The target is the ParE toxin of the parDE type II toxin-antitoxin system from Betaproteobacteria: MAISTTDLLQRAIAFHLRKPGAQQPAADLSGPATAGGFDYIVLRNLGGVLAVYHVMTHSRTLKRLRRWPKAVE

The starting antibody Fv, numbered sequentially along each chain: VH: QVQLVQSGAEVKKPGSSVKVSCKASGGDYSGAQISWVRQAPGQGLEYLGWIHLNPDLKKYNEKFKGRVTITADKSTSTAYMELSSLRSEDTAVYYCARRSYRKKNITAFAYWGQGTMVTVSS VL: DVVMTQSPLSLPVTLGQPASISCRSSQSVTDGDGYFYLYWFQQRPGQSPRRLIYKGSERDSGVPDRFSGSGSGTDFTLKISRVEAEDVGVYYCMQSLQSPKTFGQGTKLEIK

Computed backbone of the complex, before any changes:
Amino acid sequence: MAISTTDLLQRAIAFHLRKPGAQQPAADLSGPATAGGFDYIVLRNLGGVLAVYHVMTHSRTLKRLRRWPKAVE
Amino acid sequence: QVQLVQSGAEVKKPGSSVKVSCKASGGDYSGAQISWVRQAPGQGLEYLGWIHLNPDLKKYNEKFKGRVTITADKSTSTAYMELSSLRSEDTAVYYCARRSYRKKNITAFAYWGQGTMVTVSS
Amino acid sequence: DVVMTQSPLSLPVTLGQPASISCRSSQSVTDGDGYFYLYWFQQRPGQSPRRLIYKGSERDSGVPDRFSGSGSGTDFTLKISRVEAEDVGVYYCMQSLQSPKTFGQGTKLEIK
Repeated sequence: MAISTTDLLQRAIAFHLRKPGAQQPAADLSGPATAGGFDYIVLRNLGGVLAVYHVMTHSRTLKRLRRWPKAVE
Repeated sequence: QVQLVQSGAEVKKPGSSVKVSCKASGGDYSGAQISWVRQAPGQGLEYLGWIHLNPDLKKYNEKFKGRVTITADKSTSTAYMELSSLRSEDTAVYYCARRSYRKKNITAFAYWGQGTMVTVSS
Repeated sequence: DVVMTQSPLSLPVTLGQPASISCRSSQSVTDGDGYFYLYWFQQRPGQSPRRLIYKGSERDSGVPDRFSGSGSGTDFTLKISRVEAEDVGVYYCMQSLQSPKTFGQGTKLEIK
């Protein structure tokens, strides 16, 4: 059973907002990205990228990244 | 440079459907999201919805629930908007628009297509 | 839906004089981080809309500095410091914070 992109985005937003002081993502600016054969969820507001999550290939779980490809920005 | 080129004008009868295309070209990958807006003659602008070109993620204005279908063909960088059960009040110019894609400035409706006139008449 | 109300709807202006267009939203268009999800568009006769201002006050590339945007919360203003003949057209505000995105009714600027 594949997790939809909408579900992945909502999960990324929820996970992001659990961090104290987290900035609010704008849903219409946030979304999926693909680079180097890997899938990502990028959270943004009008100030820019707030967080990037790697969508793990097999488990389809999210891993928050400290560094990410420029192509997803 | 980024260009959005739309399909040509359409004349349709009430109750039929119309499908308008919007081909994105130029620049690097900046058009992940294509939006649709319409403008009836002499009237203002009305938002219909958007689609990401890859993967297919979309959202509709609920006012058009059940009548609008937005799709994309990522291989040709083309978005489509189909409006069904046409009425005379659907007569309008239909625009596609793309957001700005720069690292710190992803903002709405930065680039616009030339518009497609759809006329619904008996 | 967030209602965007523009004033005036018709704006005759003498060349070289200032013009001011008001846009009021029925709900705040500012997020919790202070960003304004407020845009201004210009539509010249017979043309597609062109974006002038994003984030309430930021000019797009190629937009003359005689155009300025200001405001916060629910009240925003577009000003043209000295109107030129090329400024004739209809101006729209738009909000993108709340779904669906909504536009004001438009303000028709004419040279008198």

Every structure and binding effect described here is a computed prediction, and nothing has been measured.

The first variant combines heavy Pro55 to Ala with light Tyr37 to Pro, and it ranks far worse than the start, which remains the baseline. Heavy Pro55 originally rests against target Thr5 and Pro32, and light Tyr37 against target Ala26 and Leu46. No reliable bound arrangement emerges for the variant. Proline removes an aromatic ring and may distort CDR-L1, but the two effects can't be separated.

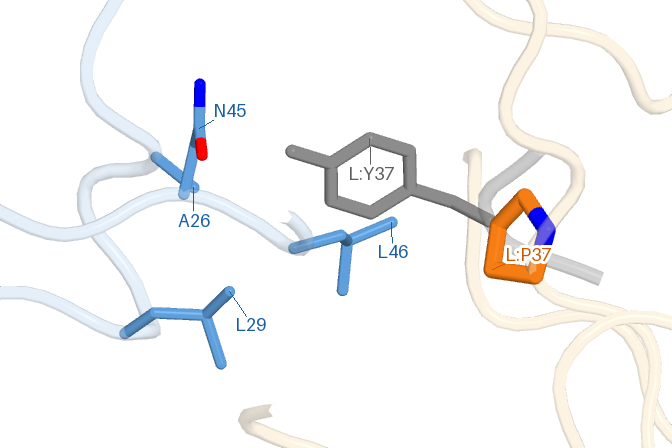
Light Tyr37 to Pro near target Ala26 and Leu46, with the old side chain gray, the new one orange and the target's residues blue. The close-ups each come from a single predicted structure, whose polar contacts are dashed; only those that persist from model to model count as bonds in the text.

Heavy Gln33 to Asn with heavy Ile106 to Arg ranks about the same, so neither is kept. The shorter Asn loses a hydrogen bond to the backbone of target Asp28. Where Ile touches target Leu29 and Arg44, Arg bonds to the backbone of target Glu73 but puts a positive charge beside Arg44. Gains and losses may cancel.

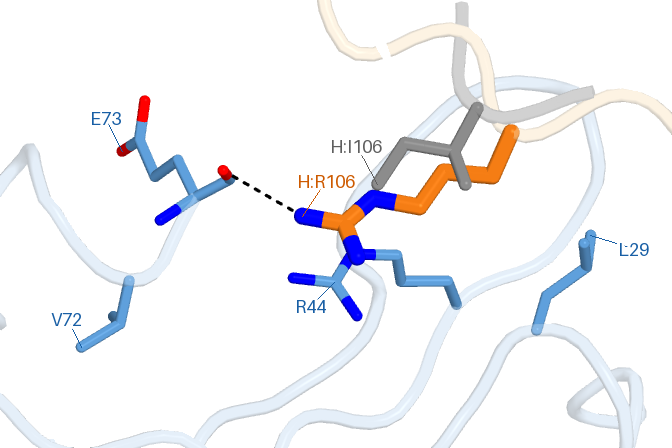
Heavy Ile106 to Arg beside target Leu29, Arg44 and Glu73.

Changing heavy Pro55 to Phe alone is predicted to be helpful. This CDR-H2 residue keeps its contact with target Pro32 and trades target Thr5 for Ala33. A broad, flat ring probably covers this nonpolar stretch of strand better than the compact proline does. Phe55 joins the baseline.

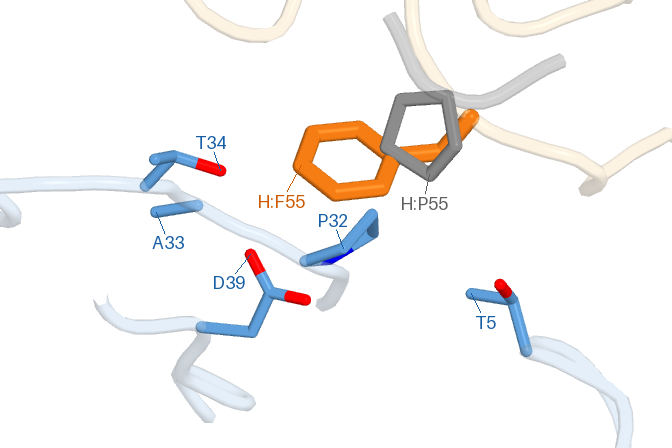
Heavy Pro55 to Phe with target Thr5, Pro32 and Ala33.

Heavy Phe55 to Trp together with light Tyr37 to Pro ranks far worse and is dropped. The baseline rings cover target Pro32 and Ala33, and target Ala26 and Leu46, respectively, with the tyrosine also bonding to the Leu46 backbone. The variant can't be placed with confidence. The recurring proline is the natural suspect, which leaves the effect of Trp unknown.

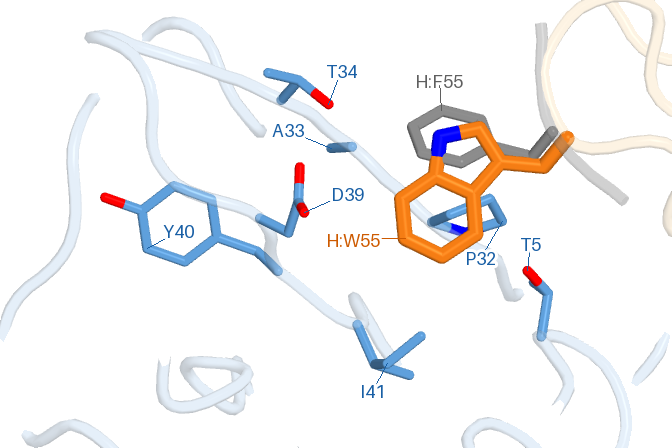
Heavy Phe55 to Trp near target Pro32, Ala33 and Thr34.

Pairing heavy Ile106 to Tyr with light Lys101 to Arg is predicted to be harmless, with no real gain. Tyr stays against target Arg44 and adds a hydrogen bond to it. In CDR-L3, Arg preserves the salt bridge to target Asp28 and lies more snugly against it. The added contacts bring no evident benefit, and the baseline stands.

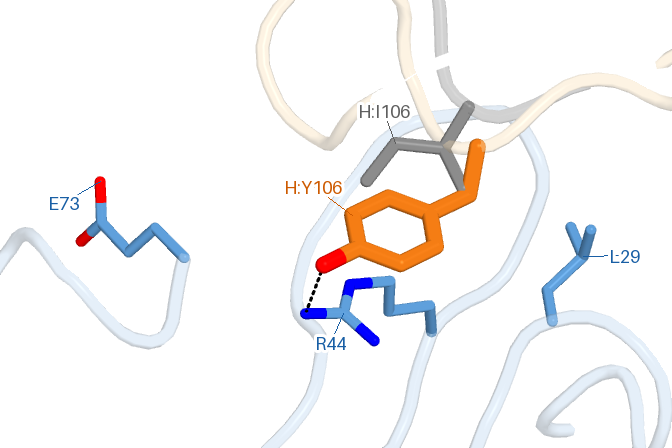
Heavy Ile106 to Tyr alongside target Leu29, Arg44 and Glu73.

On its own, heavy Ile106 to Gln leaves the ranking essentially unchanged. Gln leans on target Arg44 just as Ile does, suggesting that this CDR-H3 position doesn't need a hydrophobic side chain in the current arrangement. Ile stays.

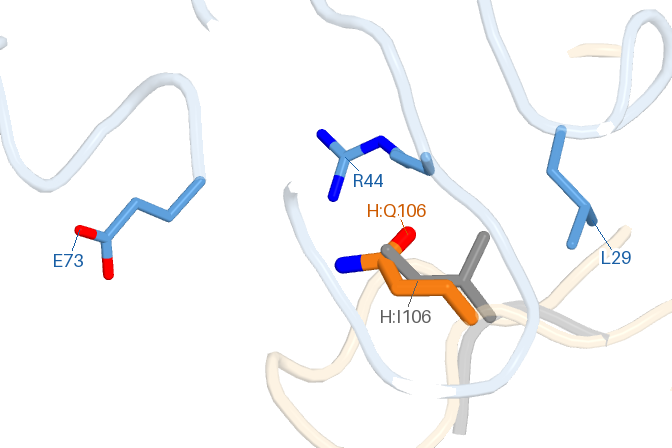
Heavy Ile106 to Gln with target Leu29, Arg44 and Glu73.

With heavy His52 to Tyr, the design is expected to be a stronger binder and becomes the baseline. Both rings sit against target Pro32, but Tyr also hydrogen-bonds to the backbone of target Ser30, plausibly thanks to its longer reach. Elsewhere, heavy Tyr29 gains bonds to target Arg44 and the Val72 backbone, so part of the benefit may be indirect.

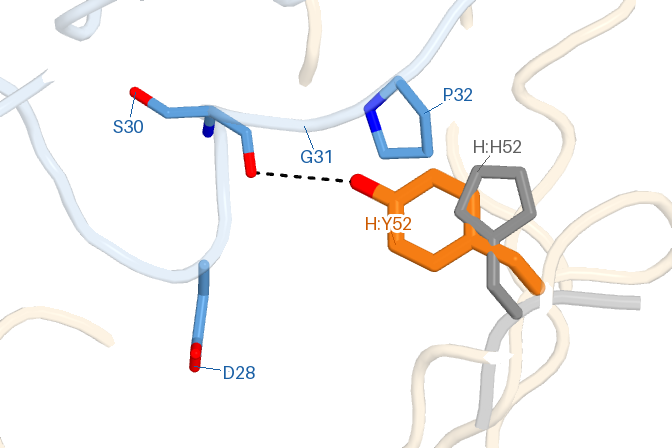
Heavy His52 to Tyr near target Ser30, Gly31 and Pro32.

Light Tyr37 to Phe ranks worse, so Tyr is retained. The ring still meets target Ala26 and Leu46 and even picks up Leu29, but the hydrogen bond to the Leu46 backbone disappears. Since only the hydroxyl is removed, that bond seems to be worth more than the extra nonpolar contact.

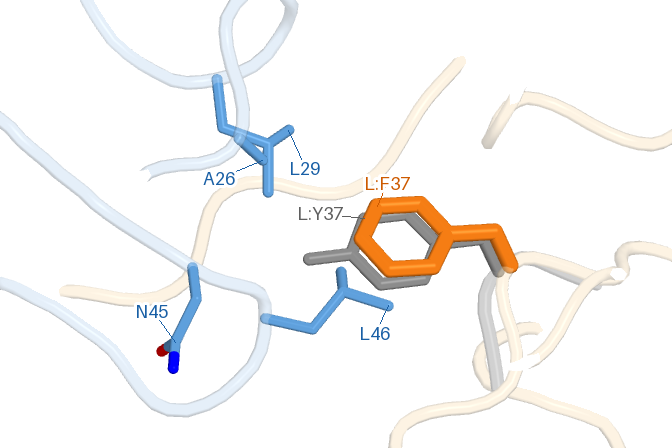
Light Tyr37 to Phe among target Ala26, Leu29 and Leu46.

In CDR-H3, heavy Tyr101 to Phe plus heavy Thr107 to Gly ranks better, and both carry forward. Tyr101 has no consistent partner, whereas Phe settles against target Leu29 and Arg44. Position 107 only grazes the target before and after. The binder also shifts: heavy Ile106 reaches target Leu46, heavy Asn54 meets target Thr34, and heavy Ser30 bonds to the backbone of target Ala71, while heavy Tyr29 loses its recent contacts. A less polar ring may suit Leu29 and glycine may give the loop room, but neither change is tested alone.

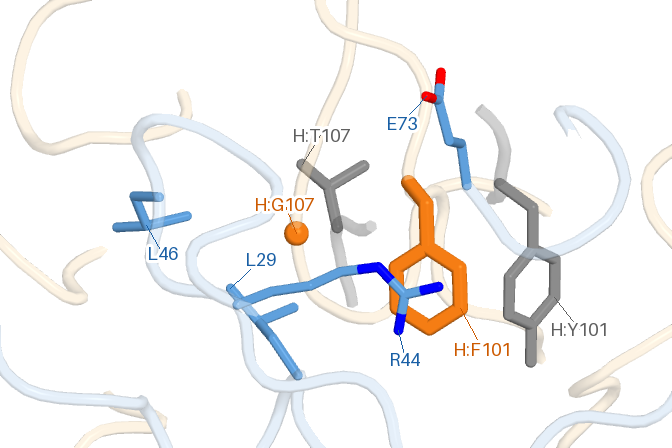
Heavy Tyr101 to Phe and heavy Thr107 to Gly with target Leu29, Arg44 and Leu46.

Heavy Tyr52 to Ser with light Lys55 to Tyr is predicted to be very harmful and is discarded. Ser gives up the ring that covers target Pro32. In CDR-L2, a bulky ring replaces a flexible lysine that lies along target Leu46 and bonds to its backbone. Either could matter, and there is no dependable model of the complex to settle it.

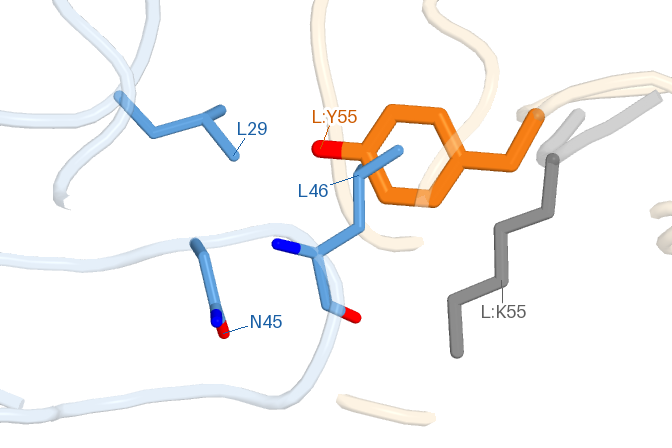
Light Lys55 to Tyr, overlaid on the earlier design's pose, near target Asn45 and Leu46.

The variant with light Tyr37 to Trp is expected to be a weaker binder, and Tyr again stays. The larger ring adds target Asp28 and Leu29 to its contacts with Ala26 and Leu46, but loses the Leu46 backbone bond. Nearby, heavy Arg99 gains a salt bridge to target Asp28 and light Tyr35 leaves target Asn45. As with Phe, wider contact apparently can't replace a well-placed hydroxyl.

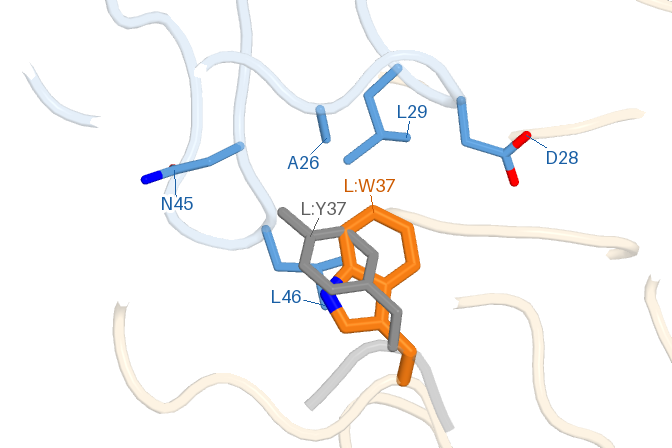
Light Tyr37 to Trp among target Ala26, Asp28, Leu29 and Leu46.

Light Asp33 to Asn ranks level with the baseline and isn't adopted. Either residue touches target Gln23 and hydrogen-bonds to the backbone of target Gln24, so the negative charge at this CDR-L1 position looks dispensable.

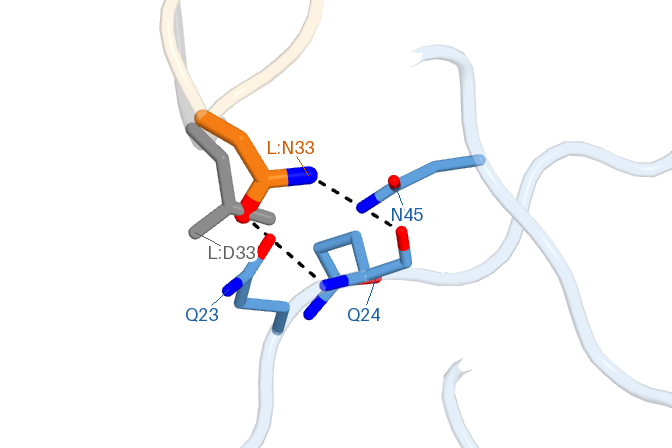
Light Asp33 to Asn beside target Gln23, Gln24 and Asn45.

Combining heavy Ile106 to Leu with light Asp33 to Leu is predicted to be harmful, so the baseline holds. Heavy Leu106 keeps the contact with target Leu46. Light Leu33 still touches target Gln23 but loses the Gln24 backbone bond that both Asp and Asn make. That is a plausible cause, although heavy chain contacts also rearrange, including losses at target Thr5, Thr34 and Ala71.

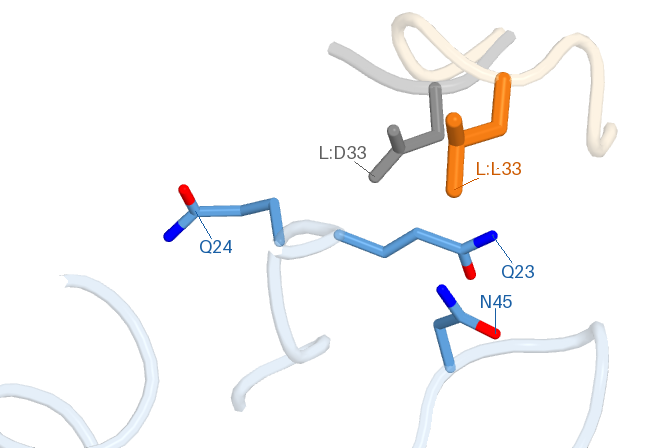
Light Asp33 to Leu with target Gln23, Gln24 and Asn45.

Heavy Gly107 to Arg with heavy Ala108 to Leu ranks far worse, and both are set aside. The original small residues only brush the target. Arg finds no stable partner, and while Leu reaches target Leu29, heavy Phe101 loses that same residue and heavy Ile106 comes away from target Leu46. Heavy Arg99 also ends up near the like-charged target Arg44. The added bulk probably disturbs how CDR-H3 sits.

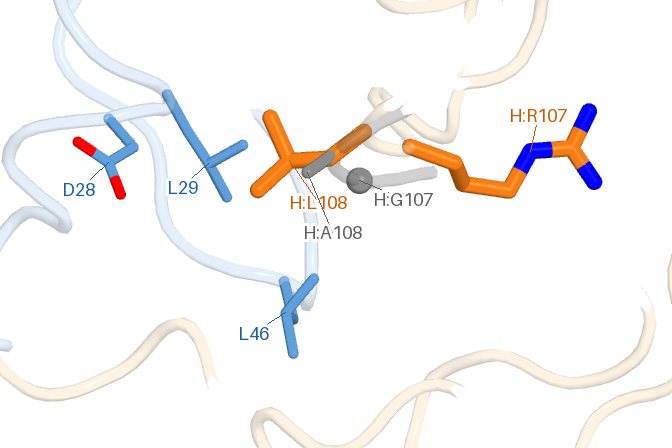
Heavy Gly107 to Arg and heavy Ala108 to Leu near target Asp28, Leu29 and Leu46.

Heavy Gly31 to Asn along with heavy Arg99 to Thr is predicted to be helpful, and the pair enters the baseline. In CDR-H1, Gly merely skims target Pro32 and Ala33, while Asn rests on Ala33 and bonds to the backbones of target Thr34 and Ala71. Thr gives up the arginine's bond to the backbone of target Asp28, but heavy Gln33 now makes one, and heavy Trp50 also bonds to Asp28. Heavy Ser30 and Asn54 lose their holds on target Ala71 and Thr34. The gain could come from the new amide, the reorganization around Asp28, or both.

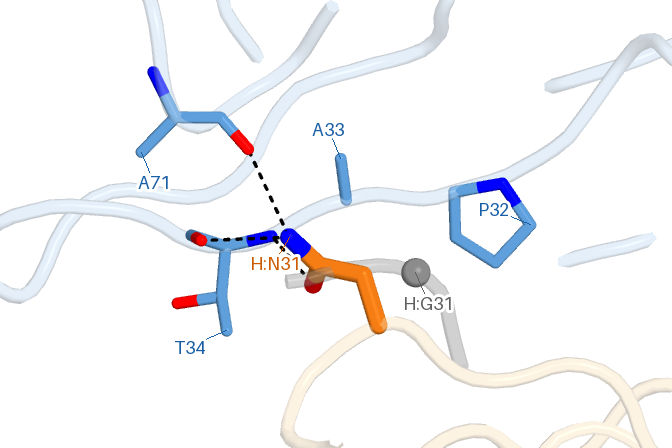
Heavy Gly31 to Asn with target Ala33, Thr34 and Ala71.

Heavy Gln33 to Glu plus heavy Phe101 to Gln ranks worse and is not kept. Glu loses the backbone bond to target Asp28 and may repel its carboxylate, and the salt bridge from heavy Lys59 to Asp28 goes too. Heavy Gln101 stays against target Arg44 but no longer covers target Leu29. Either change could account for the decline.

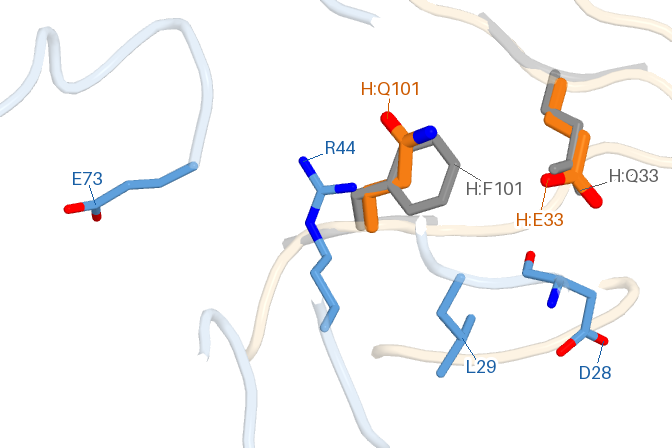
Heavy Gln33 to Glu and heavy Phe101 to Gln near target Asp28, Leu29 and Arg44.

The best design overall carries heavy Gly31 to Asn, His52 to Tyr, Pro55 to Phe, Arg99 to Thr, Tyr101 to Phe and Thr107 to Gly, with the light chain unchanged. It ranks far better than the start, and its interface is predicted with confidence.

Its sequence is: VH: QVQLVQSGAEVKKPGSSVKVSCKASGGDYSNAQISWVRQAPGQGLEYLGWIYLNFDLKKYNEKFKGRVTITADKSTSTAYMELSSLRSEDTAVYYCARTSFRKKNIGAFAYWGQGTMVTVSS VL: DVVMTQSPLSLPVTLGQPASISCRSSQSVTDGDGYFYLYWFQQRPGQSPRRLIYKGSERDSGVPDRFSGSGSGTDFTLKISRVEAEDVGVYYCMQSLQSPKTFGQGTKLEIK

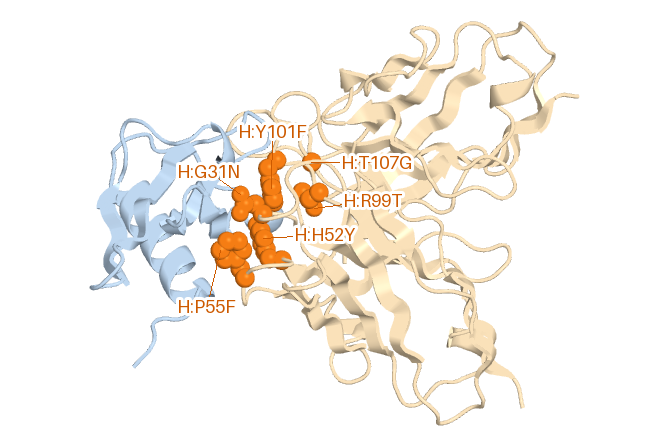
The whole final complex, with the target pale blue, the binder pale orange and side chains that differ from the start as orange spheres.

Against this target, the predictions favor aromatic rings at heavy 52 and 55 over the strand around target Pro32, where Tyr and Phe each help as single changes. Beside them, heavy Leu57 covers target Thr5 and Thr6. The loop around target Leu46 is held by light Tyr35, Tyr37 and Lys55 and by heavy Ile106, and light 37 appears to need both its ring and its hydroxyl. Target Asp28 is met by positive charges from heavy Lys59 and light Lys101, with hydrogen bonds from the neutral heavy Gln33 and Trp50.

Paired changes give less direct support for Asn at heavy 31, Thr at heavy 99, a nonpolar ring at heavy 101, small residues at heavy 107 and 108, and a polar residue at light 33. The predictions argue against proline at light 37, bulk at heavy 107 and 108 together, probably an acid beside target Asp28, and trading the light chain's hydrogen bonds to the target backbone for more hydrophobic surface.